# Antibody variants against sulfurtransferase complex subunit TusB

The antibody Fv covers a largely polar surface of TusB made of helices, strands and loops. The heavy chain lies over a lysine-bearing strand and a glutamine-rich helix, while the light chain covers neighboring loops and the end of another helix.

Target sequence: MKEATLFLIQAPYLHIEKIWSDLTQMAQANDHIVVMSDAVLGINHMIIETYPNLYCLESDSALLSDDLKTRVKCIDYAQFAQLALQFKRCISLK

Starting design: VH: QVQLQESGPGLVKPSQTLSLTCSFSGFSLDEFPVDLGWIRQPSGKGLEWLAYIRHNDRKYYNPSLKSRLTISKDTSKNQVSLKITSVTAADTAVYFCAREEGQIILYWGQGTLVTVSS VL: DIQMTQSTSSLSASVGDRVTITCRASQRVGRFLAWYQQKPGKAVKLLIYYVNNLQSGVPSRFSGSGSGTDYTLTISSLQQEDFATYFCQQGLRYPYTFGQGTKLEIK

Backbone model:
């Protein structure tokens, strides 16, 4: 199991800035982050340079601009389940 | 636990196609979202990144060799393969398969030597 | 493509010496800089990732630093087993590229 933390973050549209502010106070560069729902809209070039291990669900991938799809791994539910099994510590932020 | 094992022909004649296979253990290619690919090292020289195939089957090639390279994945065999067409002596190298995580090459195979000789 | 340059191809040092190996990128690569060790007949080994993070199992005498385009790998007290070739690598964008390598020879 990995020593890094897996973060699961989600937010409605109006709380995008808050969820990312909360995450950046807690997460380190080697942590993995699964971004769900409208929180995906908060991903920008600064975020992908700060957190190289970003994921989003395929069901949310339409919210992600094409130029960011090369850096953010869009995953299905089976891949998400396998990812979650690799970590001792998971933190959910909502 | 995660292991990568290359298999290659050893010797290939010029103008033929070089075929390489990498077998993986400790994870499943269709379940775990990682990027996999190939790096080579000509004798006494540096490392050259060749190609990656991502978890979603998107493929990326080194532009300097792009027209000669084909990367493919066989999830049922837990394997990734590379073909290099029209080989020359410049393609003589040790070939490594690799697994990327977080834009670093975390796991490397032991390498397989391929010699291109007439 | 981003070019990675290790200006020193070969370096000789004695056991106990402090050794510094440099790497320059043709453009900024941010944190996406790694260092690898290669010994003859052995697999390539990751030493340092994201500029200055020590990979698990790597001795603490190894360290990395740098920013922008200039990066260094430092061995604080050289050991017999550190005789090897060292490569820097940028992971910012494809194609990933490597420095030419610096061969560390022990006197």
């Amino acid at each position: 199991m990995k020593e890094a933390t897996l973060f699961l973050i989600q937010a409605p549209y109006l709380h995008i800035e808050k969820i990312w502010s909360d995450l950046t106070q807690m997460a380190q560069a080697n942590d993995h982050i699964v971004v769900m729902s409208d929180a995906v809209l908060g991903i920008n070039h600064m975020i992908i340079e700060t957190y190289p291990n970003l994921y989003c669900l395929e069901s949310d991938s339409a919210l992600l601009s094409d130029d960011l799809k090369t850096r953010v791994k869009c995953i299905d539910y089976a891949q998400f389940a396998q990812l979650a099994l690799q970590f001792k510590r998971c933190i959910s932020l909502k | 636990q995660v292991q990568l094992q290359e298999s290659g022909p050893g010797l290939v004649k010029p103008s033929q196609t070089l075929s390489l296979t990498c077998s993986f253990s400790g994870f499943s290619l269709d379940e775990f979202p990682v990027d996999l690919g190939w790096i080579r090292q000509p004798s006494g020289k540096g490392l050259e990144w060749l190609a990656y195939i991502r978890h979603n089957d998107r493929k990326y090639y080194n532009p300097s060799l792009k027209s000669r390279l084909t990367i493919s994945k066989d999830t049922s065999k837990n394997q990734v393969s590379l073909k290099i067409t029209s080989v020359t002596a410049a393609d003589t190298a040790v070939y490594f398969c690799a697994r990327e995580e977080g834009q670093i090459i975390l796991y490397w195979g032991q390498g397989t030597l391929v010699t291109v000789s007439s | 493509d981003i070019q990675m340059t290790q200006s020193t191809s070969s370096l000789s040092a004695s056991v106990g010496d402090r050794v510094t190996i440099t790497c320059r990128a043709s453009q900024r690569v941010g944190r996406f800089l790694a260092w690898y060790q290669q010994k003859p007949g052995k697999a390539v080994k990751l030493l340092i990732y994201y500029v200055n993070n020590l990979q698990s199992g790597v001795p603490s005498r190894f360290s990395g630093s740098g920013s922008g385009t200039d990066y260094t790998l430092t061995i604080s007290s050289l050991q017999q087993e550190d005789f090897a070739t060292y490569f820097c690598q940028q992971g910012l964008r494809y194609p990933y590229t490597f420095g030419q390598g610096t061969k560390l020879e022990i006197k």

Numbering is sequential along each chain. Binder residues are labeled heavy or light, and all others belong to the target. At the start, heavy D35 and heavy E101 form salt bridges with target K73 and K2, respectively, and light F32 and light Y50 lie against target P52.

All structures and effects described here are computed predictions, and none has been tested experimentally. Each candidate is built on and compared with the template, the best design so far.

## Heavy D30E + light Y49H

Binding with heavy D30E + light Y49H is predicted to worsen, so the starting design remains the template. Heavy D30 only grazes target Q79, as framework residue light Y49 does target N30. The candidate has no reliable pose, and these marginal contacts do not explain the loss.

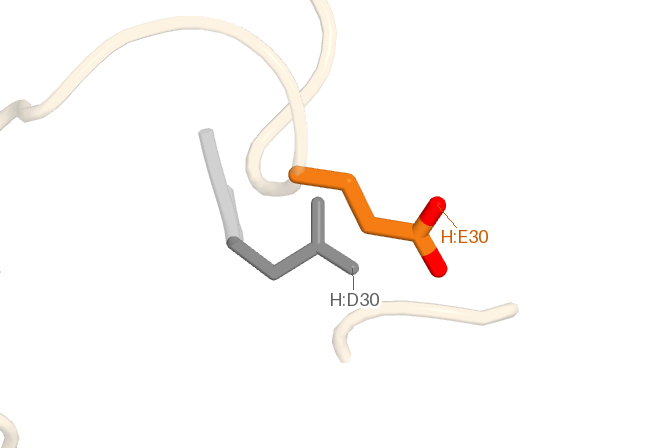
Heavy D30E is overlaid on the template's pose, with the old side chain gray and the new one orange; target residues, otherwise blue, are too distant to appear. Only one of the repeated predictions is pictured each time, with dashes for its possible hydrogen bonds; only those that persist from model to model count as bonds in the text.

## Heavy E31D + P33L + R54Q

The heavy E31D + P33L + R54Q variant is expected to bind about as well as the template and is not kept. The shorter heavy D31 gives up contact with target Q82, and heavy L33 meets target Y55 in place of I75 and Q79. Heavy Q54 loses the hydrogen bond to the target T70 backbone but removes a positive charge near K73. Gains and losses may cancel.

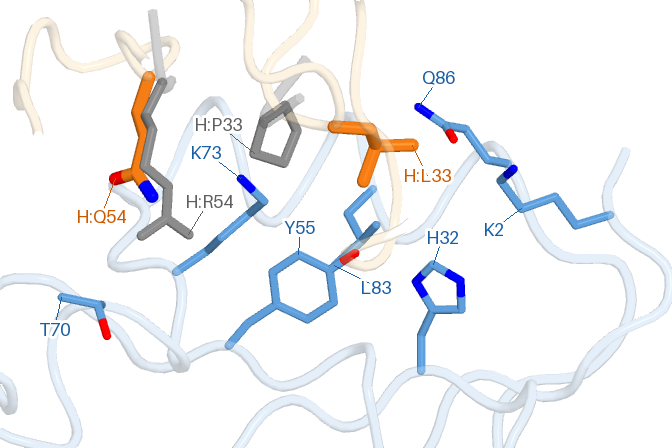
Heavy P33L and R54Q are shown with target residues including Y55, T70 and K73.

## Heavy F32P + Q103H + light Y50P

Heavy F32P + Q103H + light Y50P: a far worse predicted binder, which is set aside. In the template, heavy F32 rests on target Q82 and Q86, heavy Q103 hydrogen-bonds to R71, and light Y50 covers A29, N30 and P52. The prolines remove aromatic surface and may distort their loops, but no dependable pose supports this inference.

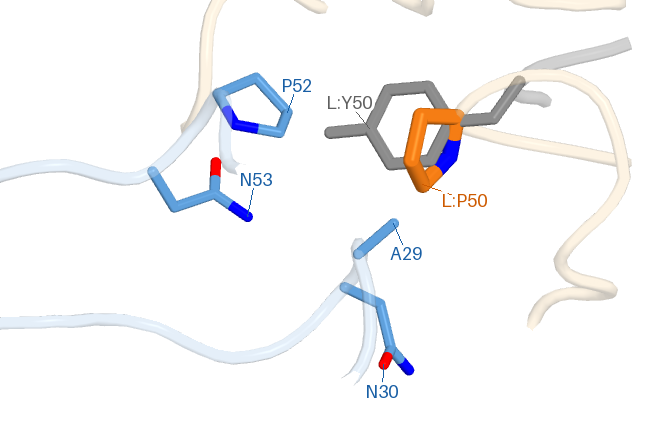
Light Y50P is shown with target A29, N30, P52 and N53.

## Heavy D35G + G102A + light Y50N

With heavy D35G + G102A + light Y50N, modeled binding is far weaker than for the template, which stays. Glycine cannot reproduce the salt bridge from heavy D35 to target K73, and asparagine offers less packing surface than light Y50. Alanine may also constrain the turn where heavy G102 bonds to target N53 through its backbone. The candidate's placement is uncertain, and these possible causes cannot be separated.

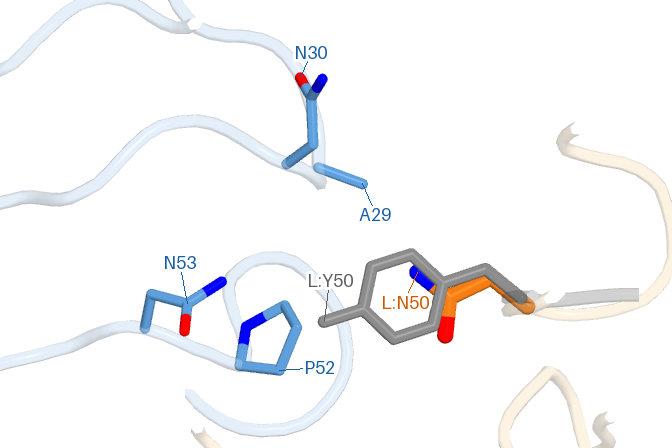
Light Y50N is overlaid on the template's pose beside target A29, N30, P52 and N53.

## Heavy F32H + Y60V

In this binder, heavy F32H + Y60V sharply reduces predicted binding and is dropped. A smaller, more polar ring replaces the phenyl group against target Q82 and Q86, whereas heavy Y60 has only a glancing contact with T70 to lose. This suggests that the phenyl group matters, although the mutations are not isolated and no reliable complex emerges.

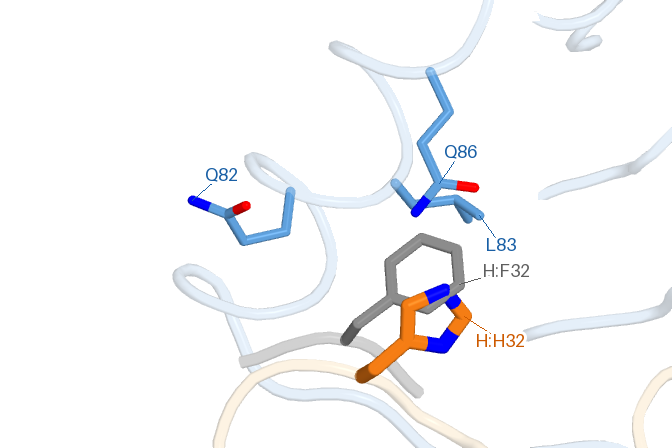
Heavy F32H is shown with target Q82, L83 and Q86.

## Light R31V

Predicted binding with light R31V holds, and the template is unchanged. The arginine hydrogen-bonds to the backbone of target E49 and leans on T50. Valine bonds to E49 through its own backbone and contacts both T50 and P52. A long, charged side chain therefore appears unnecessary here.

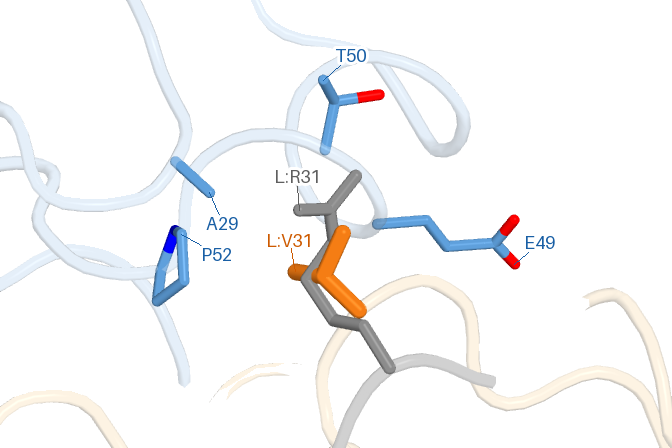
Light R31V is shown with target A29, E49, T50 and P52.

## Heavy D30L

The heavy D30L variant binds about the same in the model and is not retained. Aspartate only brushes target Q79, and leucine finds no lasting partner. Nearby heavy P33 loses contact with target I75 at no evident cost.

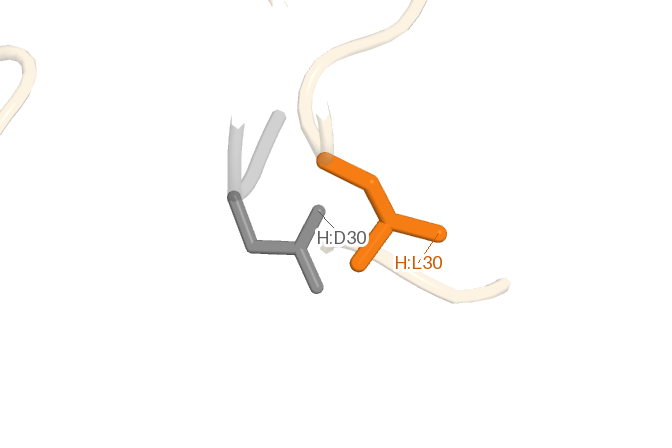
Heavy D30L is shown with no target residue close enough to draw.

## Heavy H55Y

Heavy H55Y: a far better predicted binder, and the new template. Like histidine, tyrosine lies against target K73 and hydrogen-bonds to the C74 backbone. The additions occur elsewhere, as the heavy P33 backbone bonds to target K73 and light Y49 packs against and bonds to N30. The longer phenol side chain may fit the strand better and let the whole Fv settle more favorably.

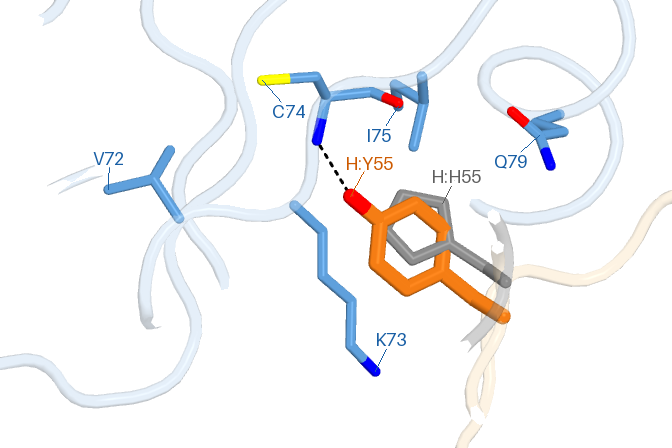
Heavy H55Y is shown with target V72, K73, C74, I75 and Q79.

## Heavy D35S + R54N + G102F

The candidate carrying heavy D35S + R54N + G102F is predicted to bind far more weakly than the template and is discarded. It removes the charge that pairs with target K73 and shortens the side chain that reaches the T70 backbone. It also puts a bulky ring where heavy G102 approaches target N53. Lost polar contacts and crowding are both plausible, but the pose is too uncertain to tell.

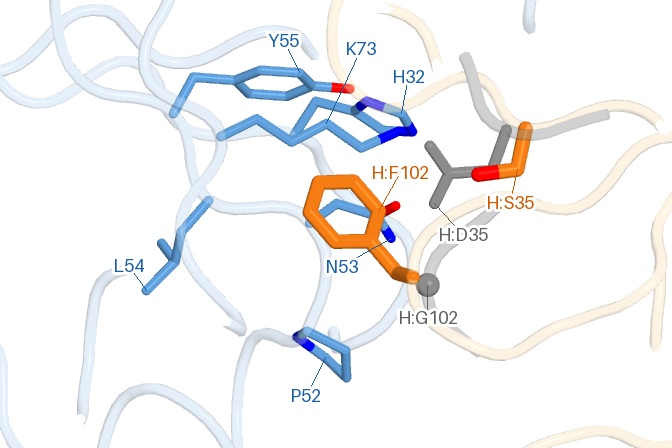
Heavy G102F and D35S are overlaid on the template's pose near target residues including P52, N53, Y55 and K73.

## Heavy L106E + light R31A + S56T

In this binder, heavy L106E + light R31A + S56T reduces computed binding, so the template stands. Light A31 loses the arginine's hydrogen bond and packing with target E49 and only skims A29. Heavy E106 gives up a faint contact with target K2, and light position 56 has no stable partner before or after. Alanine may be too small to compensate as valine does, though heavy CDR1 also loses packing against target I75 and Q82.

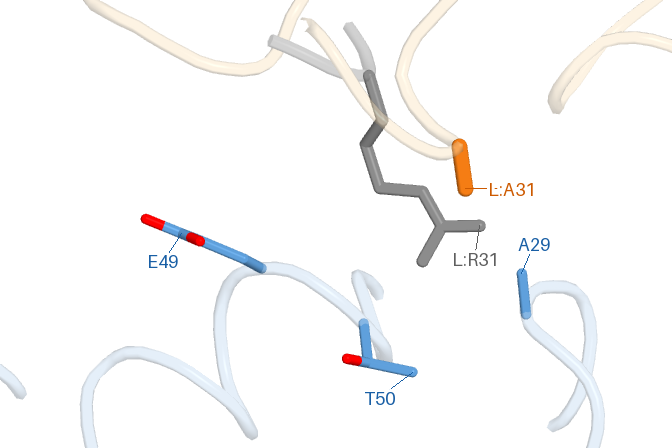
Light R31A is shown with target A29, E49 and T50.

## Heavy P33L + Y60L + light R31V

Binding with heavy P33L + Y60L + light R31V is predicted to improve, and this candidate becomes the template. Heavy L33 loses the backbone bond to target K73 but keeps I75 and Q79 and adds target Y55. Light V31 trades target E49 for A29 and P52, while heavy position 60 remains without a steady partner. Added nonpolar packing is a likely cause, but no single mutation can be credited, particularly as heavy P33L and light R31V each appear in an earlier neutral candidate.

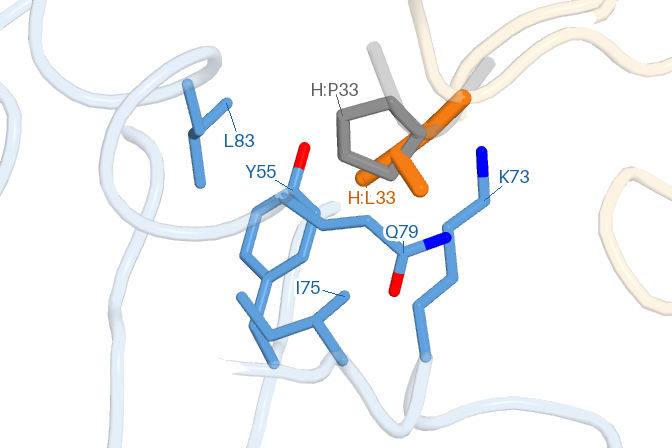
Heavy P33L is shown with target Y55, K73, I75, Q79 and L83.

## Light V29I + F32L

The light V29I + F32L variant is expected to bind better and takes over as the template. Light I29 just reaches target E49, and light L32 keeps E49 and P52 while releasing I48. Light L92 now covers target I48, and light V31 gains T50 and a backbone bond to E49. The benefit seems to come from a better fit of these neighbors.

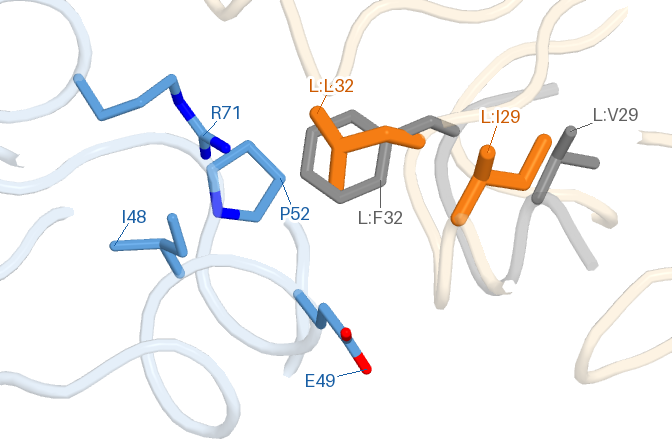
Light F32L and V29I are shown with target I48, E49, P52 and R71.

## Heavy R54D + light Y49T

Heavy R54D + light Y49T: a worse predicted binder, not carried forward. Despite the like charge of nearby target K73, heavy R54 rests on T70 and hydrogen-bonds to the K69 and T70 backbones. Aspartate has the complementary charge but makes no stable contact, probably because it is too short. Light T49 also loses a slight contact with target N30, and heavy L33 leaves I75 and Q79.

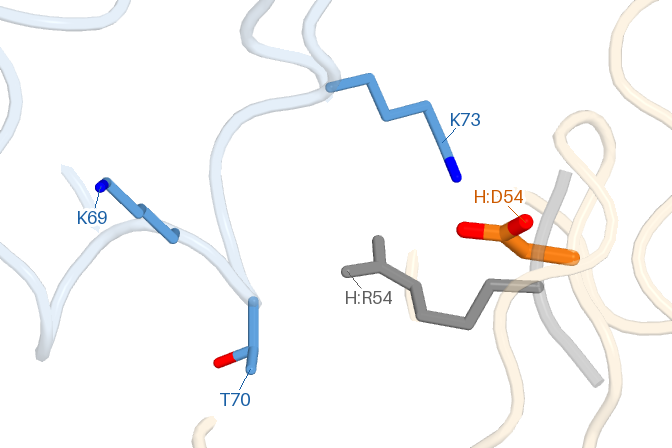
Heavy R54D is shown with target K69, T70 and K73.

## Heavy E31R + F32P + light Y50F

With heavy E31R + F32P + light Y50F, modeled binding is far weaker, and the template is retained. Heavy R31 exchanges a backbone bond to target Q82 for a salt bridge with D76. Heavy P32 loses faint contacts with target Q82 and Q86, and heavy L33 shifts off target Y55 and I75. Light F50 preserves the ring's packing but lacks the hydrogen bond to target N53. Both a reshaped heavy loop and the missing hydroxyl may contribute.

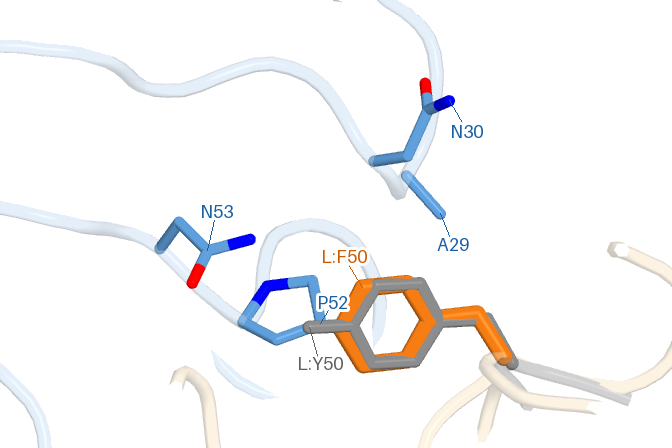
Light Y50F is shown with target A29, N30, P52 and N53.

## Heavy D30E

In this binder, heavy D30E leaves predicted binding about the same and is not adopted. Aspartate grazes target Q82, and glutamate makes no persistent contact. This tolerance points to light Y49H as the likelier cause of the first candidate's loss, although the templates differ.

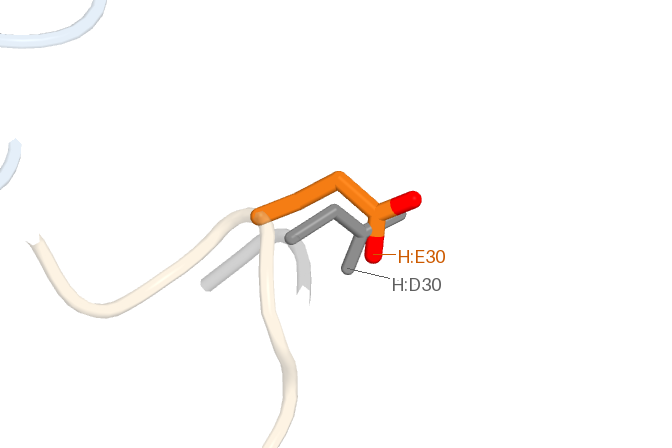
Heavy D30E is shown with no target residue within drawing range.

## Heavy Y55I + light L92K

Predicted binding with heavy Y55I + light L92K worsens greatly, and the pair is rejected. Heavy I55 loses the packing against target K73 and the bond to C74, consistent with its lack of a ring or polar group. Light K92 gains a salt bridge with target E49 and keeps the backbone bond to R71, but abandons I48. The new charge pair apparently cannot offset the losses.

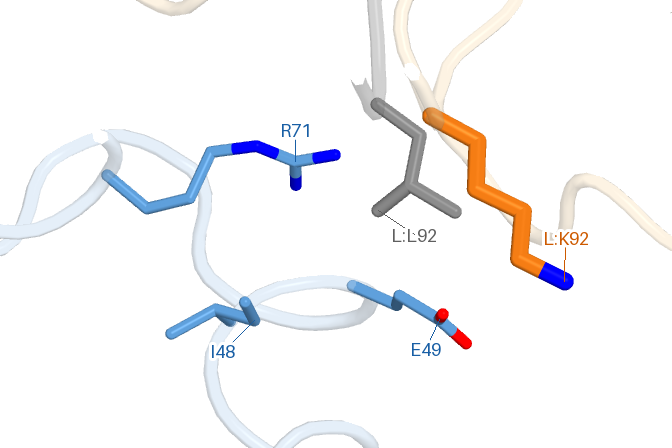
Light L92K is shown with target I48, E49 and R71.

## Light R93K

The light R93K variant is computed to bind about the same, leaving the template in place. Arginine hydrogen-bonds to target H45, whereas lysine has no consistent partner, so that bond probably contributes little.

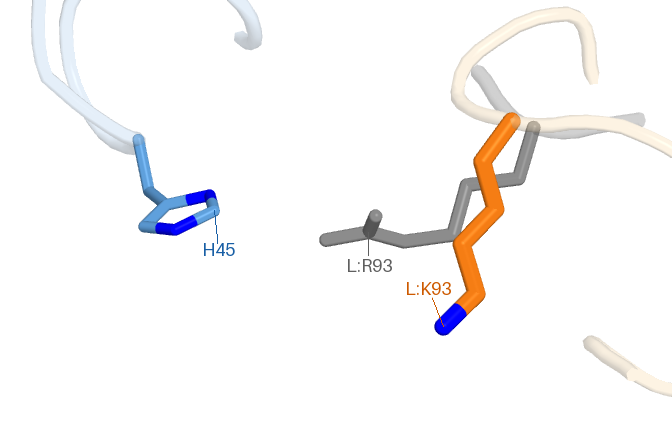
Light R93K is shown with target H45.

## Final design and what the predictions favor

The best design carries heavy P33L + H55Y + Y60L and light V29I + R31V + F32L. Its interface is modeled with confidence, and it is predicted to bind far better than the starting design.

Final sequence: VH: QVQLQESGPGLVKPSQTLSLTCSFSGFSLDEFLVDLGWIRQPSGKGLEWLAYIRYNDRKLYNPSLKSRLTISKDTSKNQVSLKITSVTAADTAVYFCAREEGQIILYWGQGTLVTVSS VL: DIQMTQSTSSLSASVGDRVTITCRASQRIGVLLAWYQQKPGKAVKLLIYYVNNLQSGVPSRFSGSGSGTDYTLTISSLQQEDFATYFCQQGLRYPYTFGQGTKLEIK

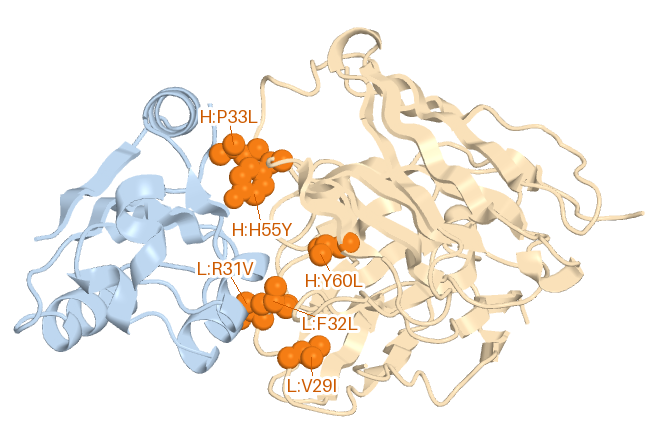
The final complex is shown with the target pale blue, the binder pale orange and the side chains that differ from the start as orange spheres.

The predictions most clearly favor tyrosine at heavy 55, where a ring with a polar tip can cover target K73 and bond to the C74 backbone. This is the only gain traced to a single mutation. In combination, they also favor aliphatic side chains: leucine at heavy 33 against target Y55 and I75, and valine and leucine at light 31 and 32 around target P52.

Evidence from grouped mutations supports keeping light Y50 over target A29, N30 and P52, light L92 against I48, and the long heavy R54 within reach of the K69 and T70 backbones. Every candidate that replaces heavy F32, heavy D35, heavy G102 or light Y49 also has weaker predicted binding, whereas heavy 30 and light 93 tolerate the replacements tried. The predictions argue against prolines in place of interface aromatics, larger residues at heavy 102, and new salt bridges that come at the expense of existing packing and hydrogen bonds.